# Fitting an antibody Fv to a Clostridiales carrier domain

A phenylalanine sits in a loop of the target, a carrier domain-containing protein from a Clostridiales bacterium, with charged residues close by. The binder is an antibody Fv directed at this loop and the neighbouring helices. All structures and effects on binding here come from a prediction model, not from experiments.

Target: MTRRELMERICEITREATGAALSETESLKESGLDSLALVTVIAGIEERFGFFFRDDDLDPERLTTLEALAEITEKYI

Starting Fv: VH: QVQLQQSGPELVKPGASVKISCKASGYTFTDHSMSWVKQRPGEGPEWIGRIFIGIDHISSTGKFKDKATLTADKSSNTAYIHLSSLTSEDSAVYFCARPESGTSLDYWGQGTTLTVSS VL: DIQMTQSPASLSASVGEAVTITCRLSENVEDYLAWYQQKQGKSPQLLVYRASNLYEGVPSRFSGSGSGTQFSLKINSLQPEDFGTYYCQHSGRGPLTFGGGTKLEIK

Predicted starting complex, target first:
């Protein structure tokens, strides 16, 4: 799976779970994800790809953009 | 210095619910997750799931999604597992355990024996 | 699902002998494998994390090795306190999963 394909999958998950439309150029916060919505997206990624994020990867200061989510997710898939 | 103290043994009837507590001390509660592990007599440990307490994120196996609910009370440094619709298959020792970086369980509670008896 | 086979299921050995326990996986988990010792009636205790790192306070007669799909725990010069059950556990890409265990009895 390419980085772009993974980012598209994460956008689908986010829309299904929260209704938000993520942007490649805006932060997740600017795309409308609050703290509760972000946790919902994290859970959606875990379920879709069949893994659990390690504690060290669940840092809100690192989970700021669509590309950051994809980069961390690639470590598990 | 790190301690995980669990609530005492439970004897319950089928169909009931139970809530087991795990009080943490000696570290910053919100910086770590708390895992729960089930172990039936004569069997190996079985991981139920974890709650990452700082952001209230829960990851649990599908087997336990409808059986176990993980919560935490940050003000009392206490994690909980709520087990519902109990059957004899739920009879086990239940452990809370703190993972190191989410990969291995370095501190364990003493265990709480749950007996479901008709 | 990552299949995990721990062997042997049981083992008898004399004080002073060396033993090796193995854990084999169907998929590469890098070094995300741990070993535990459990005495009857007690909680498991961590011995080795990240395949080969000895947990603080664990005697140096214990050692872990391996990576990817095959891992071993070796106990050199067995002591009477070493009997019990040993478990491997991976934390690769899925849930934390424990092996079936190895019961170690001292002759």
């Amino acid at each position: 799976m390419t980085r772009r394909e993974l980012m598209e999958r994460i956008c689908e998950i986010t829309r299904e779970a929260t209704g938000a439309a993520l942007s490649e150029t805006e932060s997740l916060k600017e795309s409308g994800l609050d703290s509760l919505a972000l946790v919902t997206v994290i859970a959606g990624i875990e379920e879709r790809f069949g893994f659990f994020f390690r504690d060290d990867d669940l840092d809100p200061e690192r989970l700021t953009t669509l590309e950051a989510l994809a980069e961390i997710t690639e470590k598990y898939i | 210095q790190v301690q995980l103290q669990q609530s005492g043994p439970e004897l319950v009837k089928p169909g009931a619910s139970v809530k087991i507590s795990c009080k943490a001390s000696g570290y910053t509660f919100t910086d770590h997750s708390m895992s729960w592990v089930k172990q039936r007599p004569g069997e190996g440990p079985e991981w139920i799931g974890r709650i990452f307490i700082g952001i209230d994120h829960i990851s649990s196996t599908g087997k336990f999604k409808d059986k176990a609910t993980l919560t935490a009370d940050k003000s009392s440094n206490t994690a909980y597992i709520h087990l519902s619709s109990l059957t004899s298959e739920d009879s086990a020792v239940y452990f809370c355990a703190r993972p190191e970086s989410g990969t291995s369980l370095d501190y364990w509670g003493q265990g709480t024996t749950l007996t479901v008896s008709s | 699902d990552i299949q995990m086979t721990q062997s042997p299921a049981s083992l008898s050995a004399s004080v002073g002998e060396a033993v090796t326990i193995t854990c084999r996986l169907s998929e590469n988990v890098e070094d995300y494998l741990a070993w535990y010792q459990q005495k009857q009636g007690k909680s498991p205790q961590l011995l080795v994390y990240r395949a080969s790192n000895l947990y603080e306070g664990v005697p140096s007669r214990f050692s872990g090795s391996g990576s990817g799909t095959q891992f071993s725990l070796k106990i050199n010069s067995l002591q009477p306190e070493d009997f019990g059950t040993y478990y491997c556990q991976h934390s690769g890409r899925g849930p934390l999963t424990f092996g079936g265990g190895t019961k170690l009895e001292i002759k």

Heavy- and light-chain residues carry the prefixes H: and L:, and target residues have none. Numbering is sequential along each chain rather than by an antibody scheme.

At the start, H:Trp47, H:Ser59 and L:Pro95 surround that phenylalanine, Phe52. H:Arg50 forms salt bridges with Glu46 and Asp55, and H:His57 lies against the helix bearing Val39, Ile42 and Ala43. Each round mutates the working design, the best so far, and is compared with it.

## Round 1

L:Tyr32 to Trp with L:Gly92 to Ser is expected to leave affinity about the same. The tryptophan rests against Arg54 as the tyrosine did. The hydrogen bond from L:92 to Arg54 uses the binder's backbone, so serine makes it just as glycine does. Neither mutation is kept.

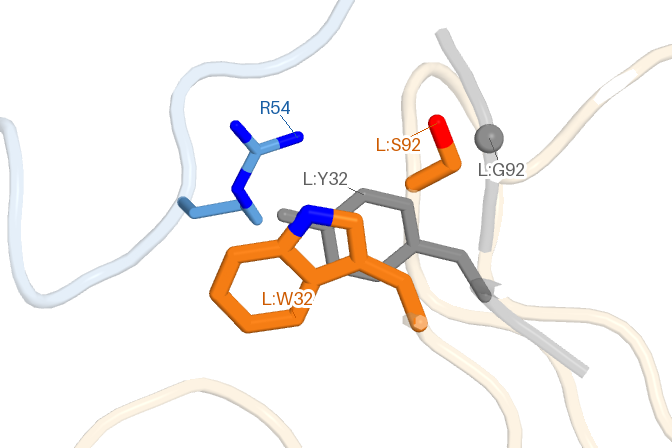
L:Gly92 to Ser and L:Tyr32 to Trp beside Arg54, with old side chains gray, new ones orange and target residues blue. Dashes in these pictures mark polar contacts in a single prediction; the text goes by what most predictions agree on, which may be fewer bonds.

## Round 2

H:Pro99 to Glu with L:Gly92 to Glu is expected to enhance affinity. The contacts do not explain why. H:Glu99, in CDR-H3, puts a negative charge near Asp55, which the proline only grazed, and L:92 loses its hydrogen bond to Arg54. H:Arg50 loses both salt bridges and its bond to the Phe53 backbone, while H:Ile55 gains contact with Leu58. Both glutamates enter the working design.

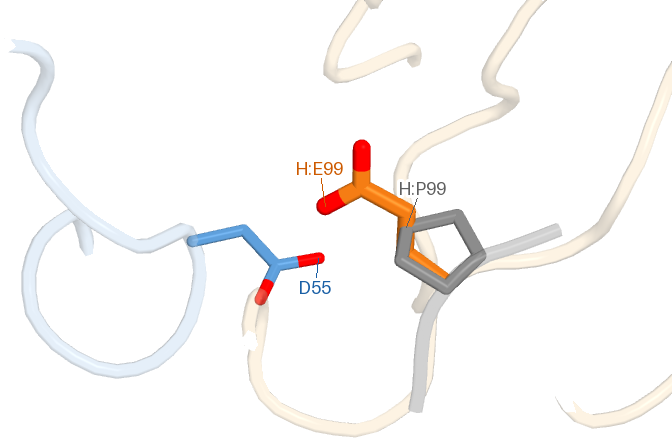
H:Pro99 to Glu, shown with Asp55.

## Round 3

Together, H:Thr103 to Ile, H:Ser104 to Gly, L:Tyr55 to Phe and L:Leu96 to Trp are expected to help binding. The first three new residues make no lasting target contact. In CDR-L3, L:Trp96 reaches Phe52, Phe53 and Arg54, where leucine had no stable contact. H:Arg50 recovers its three interactions, although L:Arg93 loses a backbone hydrogen bond to Phe52.

A broad indole suits aromatic and arginine neighbours, making it a plausible source of the gain, but it is not tested alone. All four mutations carry forward. In this working design, L:Glu92 also forms a salt bridge and a backbone hydrogen bond with Arg54.

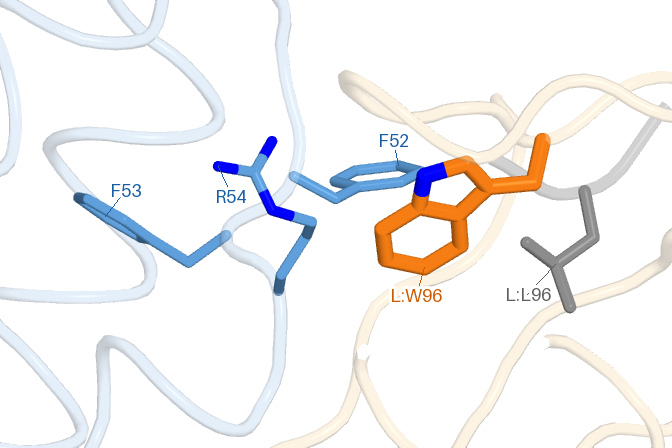
L:Leu96 to Trp, shown with Phe52, Phe53 and Arg54.

## Round 4

L:Gly94 to Arg is expected to reduce affinity sharply. Glycine makes a backbone-to-backbone hydrogen bond with Phe52. Arginine bonds to the backbones of Gly50 and Glu46 instead and also touches Glu47, Phe51 and Phe52. Despite this wider reach, L:Glu92 loses both links to Arg54. A side chain here probably pushes CDR-L3 out of register with the target loop. Glycine stays.

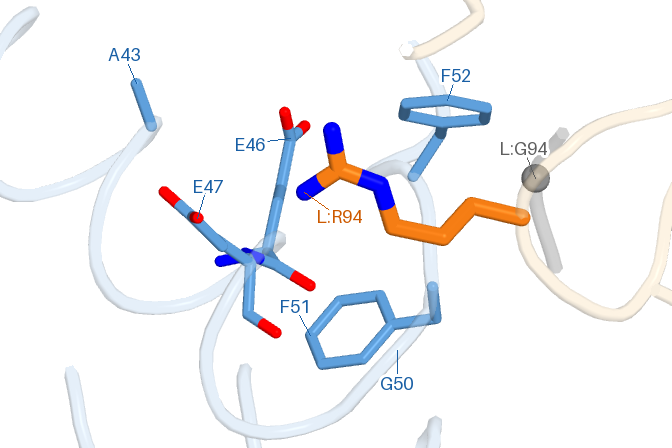
L:Gly94 to Arg near Glu46, Glu47 and Gly50 to Phe52, with the old binder laid onto the new pose.

## Round 5

A large drop in affinity is expected from H:Ser101 to Tyr. This CDR-H3 serine hydrogen-bonds to both the side chain and the backbone of Asp56. Tyrosine leans on Arg54 and Asp56 but makes neither bond, and the L:Glu92 salt bridge disappears. The spot seems to need a hydroxyl close to the binder's backbone, so serine is retained.

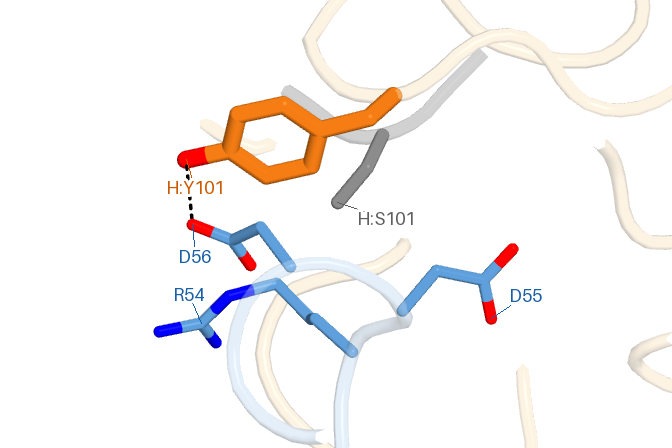
H:Ser101 to Tyr, shown with Arg54, Asp55 and Asp56.

## Round 6

H:Gly54 to Tyr, H:Ser101 to Ala, L:Glu92 to Gly and L:Trp96 to Leu are together expected to hurt binding badly. The tyrosine gains contact with Pro60, but alanine cannot make the serine's bonds to Asp56. The two light-chain reversions remove the salt bridge to Arg54 and the indole's packing, and H:Arg50 loses both salt bridges. With so much changing, no single mutation can be blamed. The set is dropped.

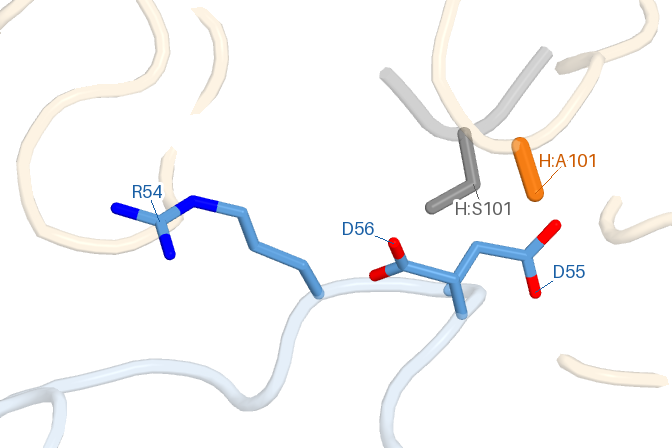
H:Ser101 to Ala, shown with Arg54, Asp55 and Asp56.

## Round 7

Pairing H:His57 to Tyr with H:Ser101 to Ala is expected to reduce affinity greatly. Tyrosine keeps the histidine's hydrogen bond to Glu46 and its packing along the helix, but no longer touches Leu58. Alanine again gives up the bonds to Asp56, and H:Ser33 loses its backbone bond to Asp55. The missing serine hydroxyl is a likely contributor, though the tyrosine may share the cost. Neither is adopted.

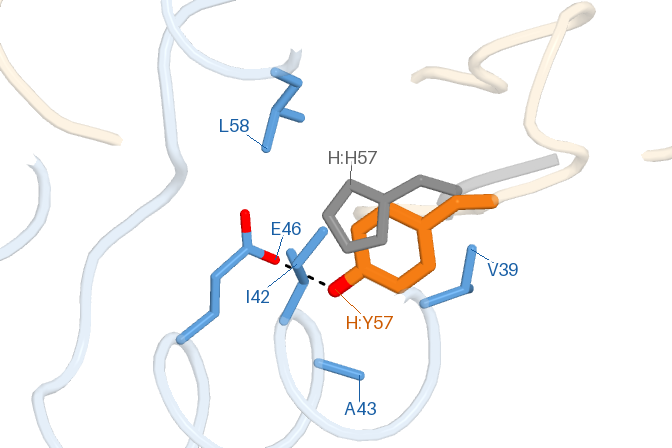
H:His57 to Tyr, shown with Val39, Ile42, Ala43, Glu46 and Leu58.

## Round 8

H:Ser59 to Gly is expected to hurt binding. This CDR-H2 serine hydrogen-bonds to Glu46 and sits against Phe52, whereas glycine loses the bond and only brushes the ring. Nearby, H:His57 stops packing against Glu46 and Leu58. The small hydroxyl apparently helps seat this stretch of the loop, and it stays.

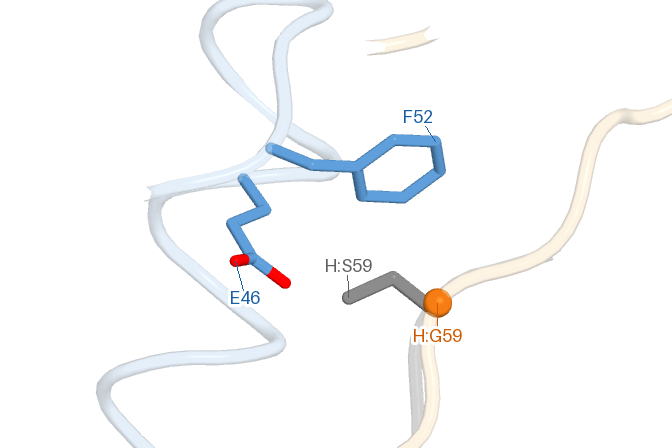
H:Ser59 to Gly, shown with Glu46 and Phe52.

## Round 9

With L:Gly94 to Asn, affinity is expected to fall steeply. As with arginine, the backbone hydrogen bond moves from Phe52 to Gly50. The H:Arg50 salt bridge to Glu46 and the L:Glu92 backbone bond to Arg54 also go. A modest, neutral side chain causes a similar shift, which suggests that the position depends on glycine's small size or backbone freedom. The working design is unchanged.

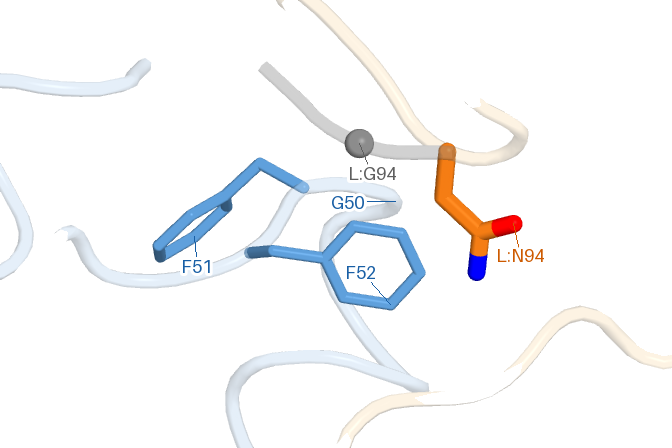
L:Gly94 to Asn near Gly50, Phe51 and Phe52, with the old binder laid onto the new pose.

## Round 10

H:Phe52 to Ile with L:Arg93 to Tyr is expected to reduce affinity. L:93 touches Tyr76 with either side chain. The binder's H:Phe52 spans Asp55 and Leu58, but isoleucine reaches only Asp55. H:His57 also loses Leu58, and H:Arg50 loses its salt bridge to Asp55. The visible losses point toward the missing aromatic ring, without proving it responsible. Both mutations are set aside.

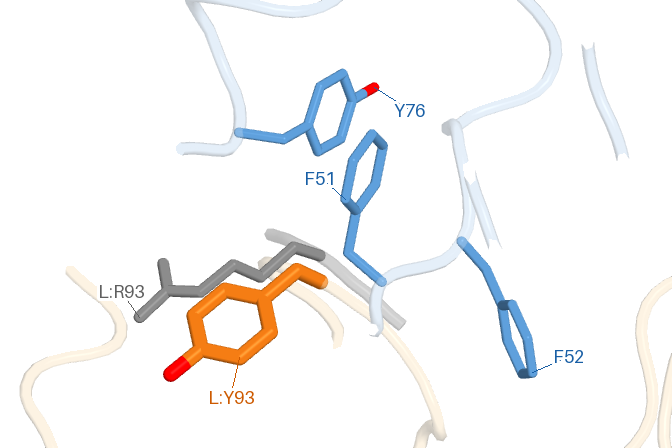
L:Arg93 to Tyr, shown with Phe51, Phe52 and Tyr76.

## Round 11

H:His57 to Trp is expected to hurt binding severely. Histidine fits against Val39, Ile42, Ala43 and Leu58 while hydrogen-bonding to Glu46. With tryptophan, the Fv is modelled in a different pose, and the indole meets Met1, Glu5, Leu6, Arg9, Phe49 and Ile77. The original niche probably cannot accommodate the double ring. Histidine remains.

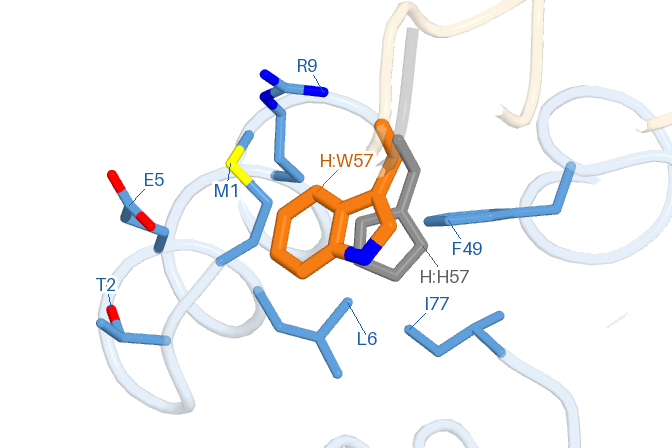
H:His57 to Trp near Met1, Glu5, Leu6, Arg9, Phe49 and Ile77, with the old binder laid onto the new pose.

## Round 12

Combining H:Phe52 to Leu, H:Ile55 to Val, H:Ser59 to Ile and L:Glu92 to Asp is expected to reduce affinity substantially. No reliable complex emerges, so the new contacts are unknown. Chemically, the set trims two side chains that cover Leu58, removes a hydroxyl bonded to Glu46 and shortens the acid paired with Arg54. Any of these could matter, and none is kept.

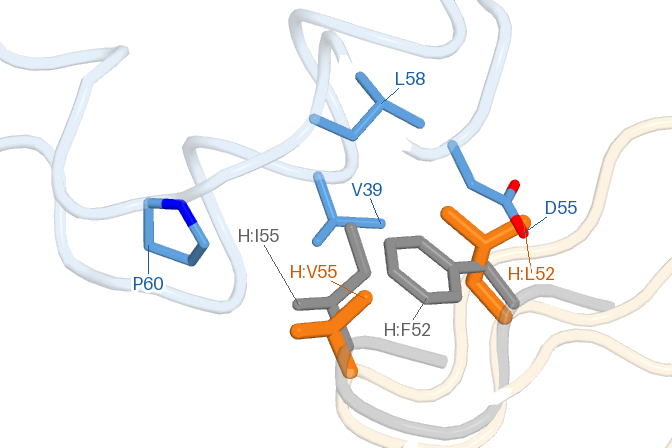
H:Ile55 to Val and H:Phe52 to Leu near Val39, Asp55, Leu58 and Pro60, with the variant laid onto the earlier pose.

## Round 13

H:His57 to Leu with L:Pro95 to Leu is expected to hurt binding greatly. Again, the Fv cannot be placed with confidence. Leucine cannot reproduce the histidine's hydrogen bond to Glu46, and replacing the proline may loosen CDR-L3 where it meets Phe52. The two effects cannot be separated, and both original residues stay.

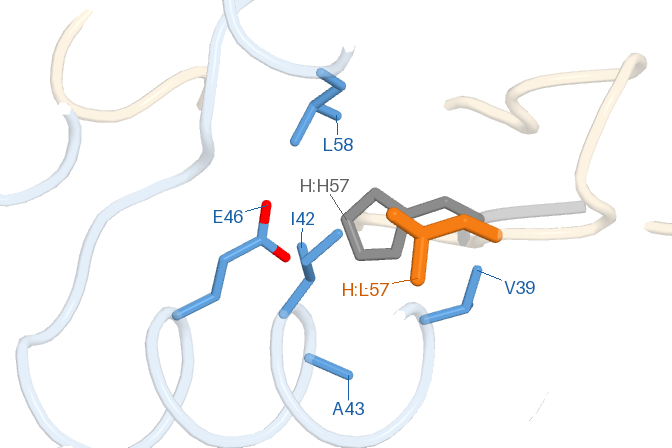
H:His57 to Leu near Val39, Ile42, Ala43, Glu46 and Leu58, with the variant laid onto the earlier pose.

## Round 14

H:Gly54 to Tyr is expected to enhance affinity. Glycine has no persistent target contact at this CDR-H2 position. Tyrosine settles against Pro60, and neighbouring H:Ile55 now reaches that proline too. Aromatic rings stack well on proline, so the gain probably comes from extending the nonpolar patch. The same mutation was part of round 6, where its companions apparently outweighed it. It joins the working design.

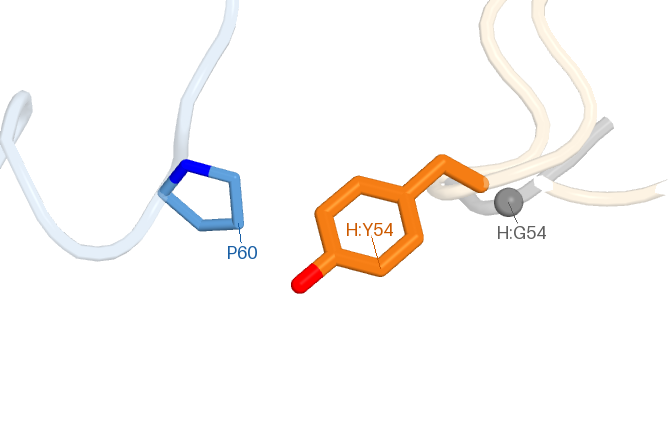
H:Gly54 to Tyr, shown with Pro60.

## Round 15

A major loss of affinity is expected for L:Gly94 to Asp. Glycine's backbone bond to Phe52 gives way to a prediction with no trustworthy pose. A carboxylate near Glu46 could be unfavourable, but positive and neutral replacements also fare poorly, so the loss of glycine itself is the simpler explanation. The mutation is discarded.

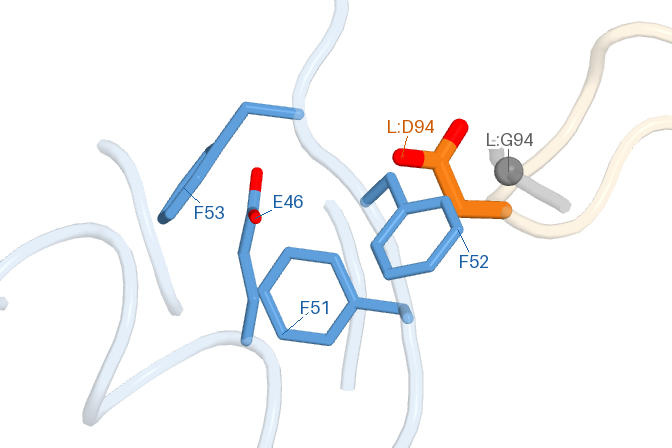
L:Gly94 to Asp near Glu46, Phe51, Phe52 and Phe53, with the variant laid onto the earlier pose.

## Round 16

H:Ser33 to Arg, H:Ser101 to Lys, L:Glu92 to Ile and L:Gly94 to Tyr are jointly expected to reduce affinity drastically. The complex is too uncertain to assign contacts. In the working design, both serines hydrogen-bond to Asp55, and H:Ser101 also bonds to Asp56. Positive charges might seem to suit these acids, but long side chains may not fit where serines do. The set also removes the charge partner of Arg54 and the sensitive glycine, so the cause is unresolved. Nothing carries forward.

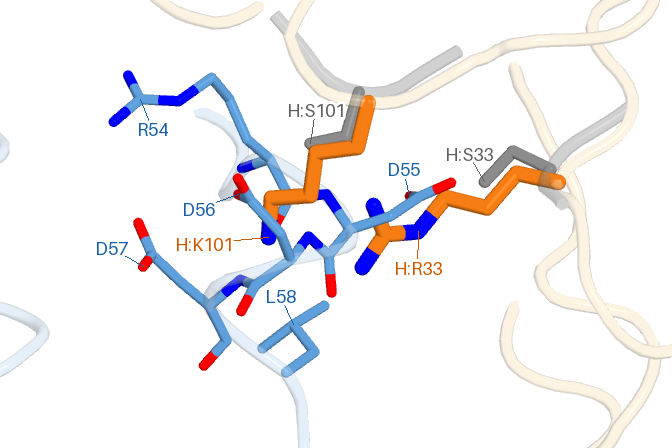
H:Ser101 to Lys and H:Ser33 to Arg near Arg54 to Leu58, with the variant laid onto the earlier pose.

## Round 17

H:Tyr54 to Ile with H:Ser101 to Val is expected to hurt binding considerably. Isoleucine fails to hold the contact with Pro60. Valine still touches Asp55 and Asp56 but hydrogen-bonds to neither. A new salt bridge from H:Lys65 to Glu47 appears, while the one from L:Glu92 to Arg54 is lost. Both mutations probably contribute, and neither is kept.

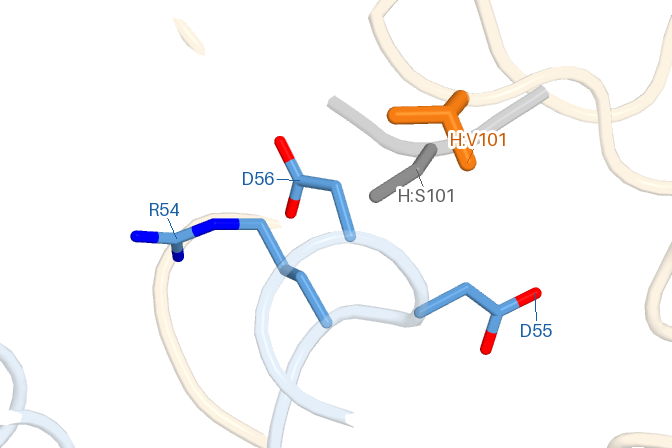
H:Ser101 to Val, shown with Arg54, Asp55 and Asp56.

## The final design

The best design overall is the one from round 14. It carries H:Tyr54, H:Glu99, H:Ile103, H:Gly104, L:Phe55, L:Glu92 and L:Trp96. Its interface is predicted with confidence, and it is expected to bind far better than the starting Fv.

Final Fv: VH: QVQLQQSGPELVKPGASVKISCKASGYTFTDHSMSWVKQRPGEGPEWIGRIFIYIDHISSTGKFKDKATLTADKSSNTAYIHLSSLTSEDSAVYFCAREESGIGLDYWGQGTTLTVSS VL: DIQMTQSPASLSASVGEAVTITCRLSENVEDYLAWYQQKQGKSPQLLVYRASNLFEGVPSRFSGSGSGTQFSLKINSLQPEDFGTYYCQHSERGPWTFGGGTKLEIK

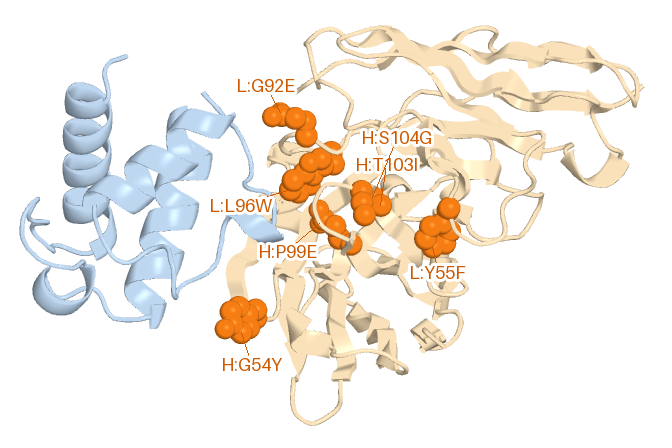
The final complex, with the target pale blue, the binder pale orange and side chains that differ from the start as orange spheres.

## What this target wants

The predictions favor a close wrap around the loop from Phe52 to Arg54. H:Trp47, L:Pro95 and L:Trp96 supply the rings, and L:Gly94 supplies a backbone hydrogen bond. Arg54 is met by aromatic packing from L:Tyr32 and L:Trp96 and by the acid of L:Glu92, although the separate contributions are not established.

At the target's acidic residues, the predictions favor compact hydrogen-bond donors: H:Ser33 and H:Ser101 for Asp55 and Asp56, and H:His57 and H:Ser59 for Glu46. H:Arg50 bridges Glu46 and Asp55. The nonpolar patch of Val39, Leu58 and Pro60 suits H:Phe52, H:Ile55 and H:Tyr54, the last being the only gain traced to a single mutation.

The changes to avoid are adding a side chain at L:94, replacing the histidine at H:57 and removing the serine hydroxyls at H:59 or H:101. Added bulk is predicted to pay off where it reaches uncovered surface, as at Pro60, and to be costly where it displaces a short hydrogen bond.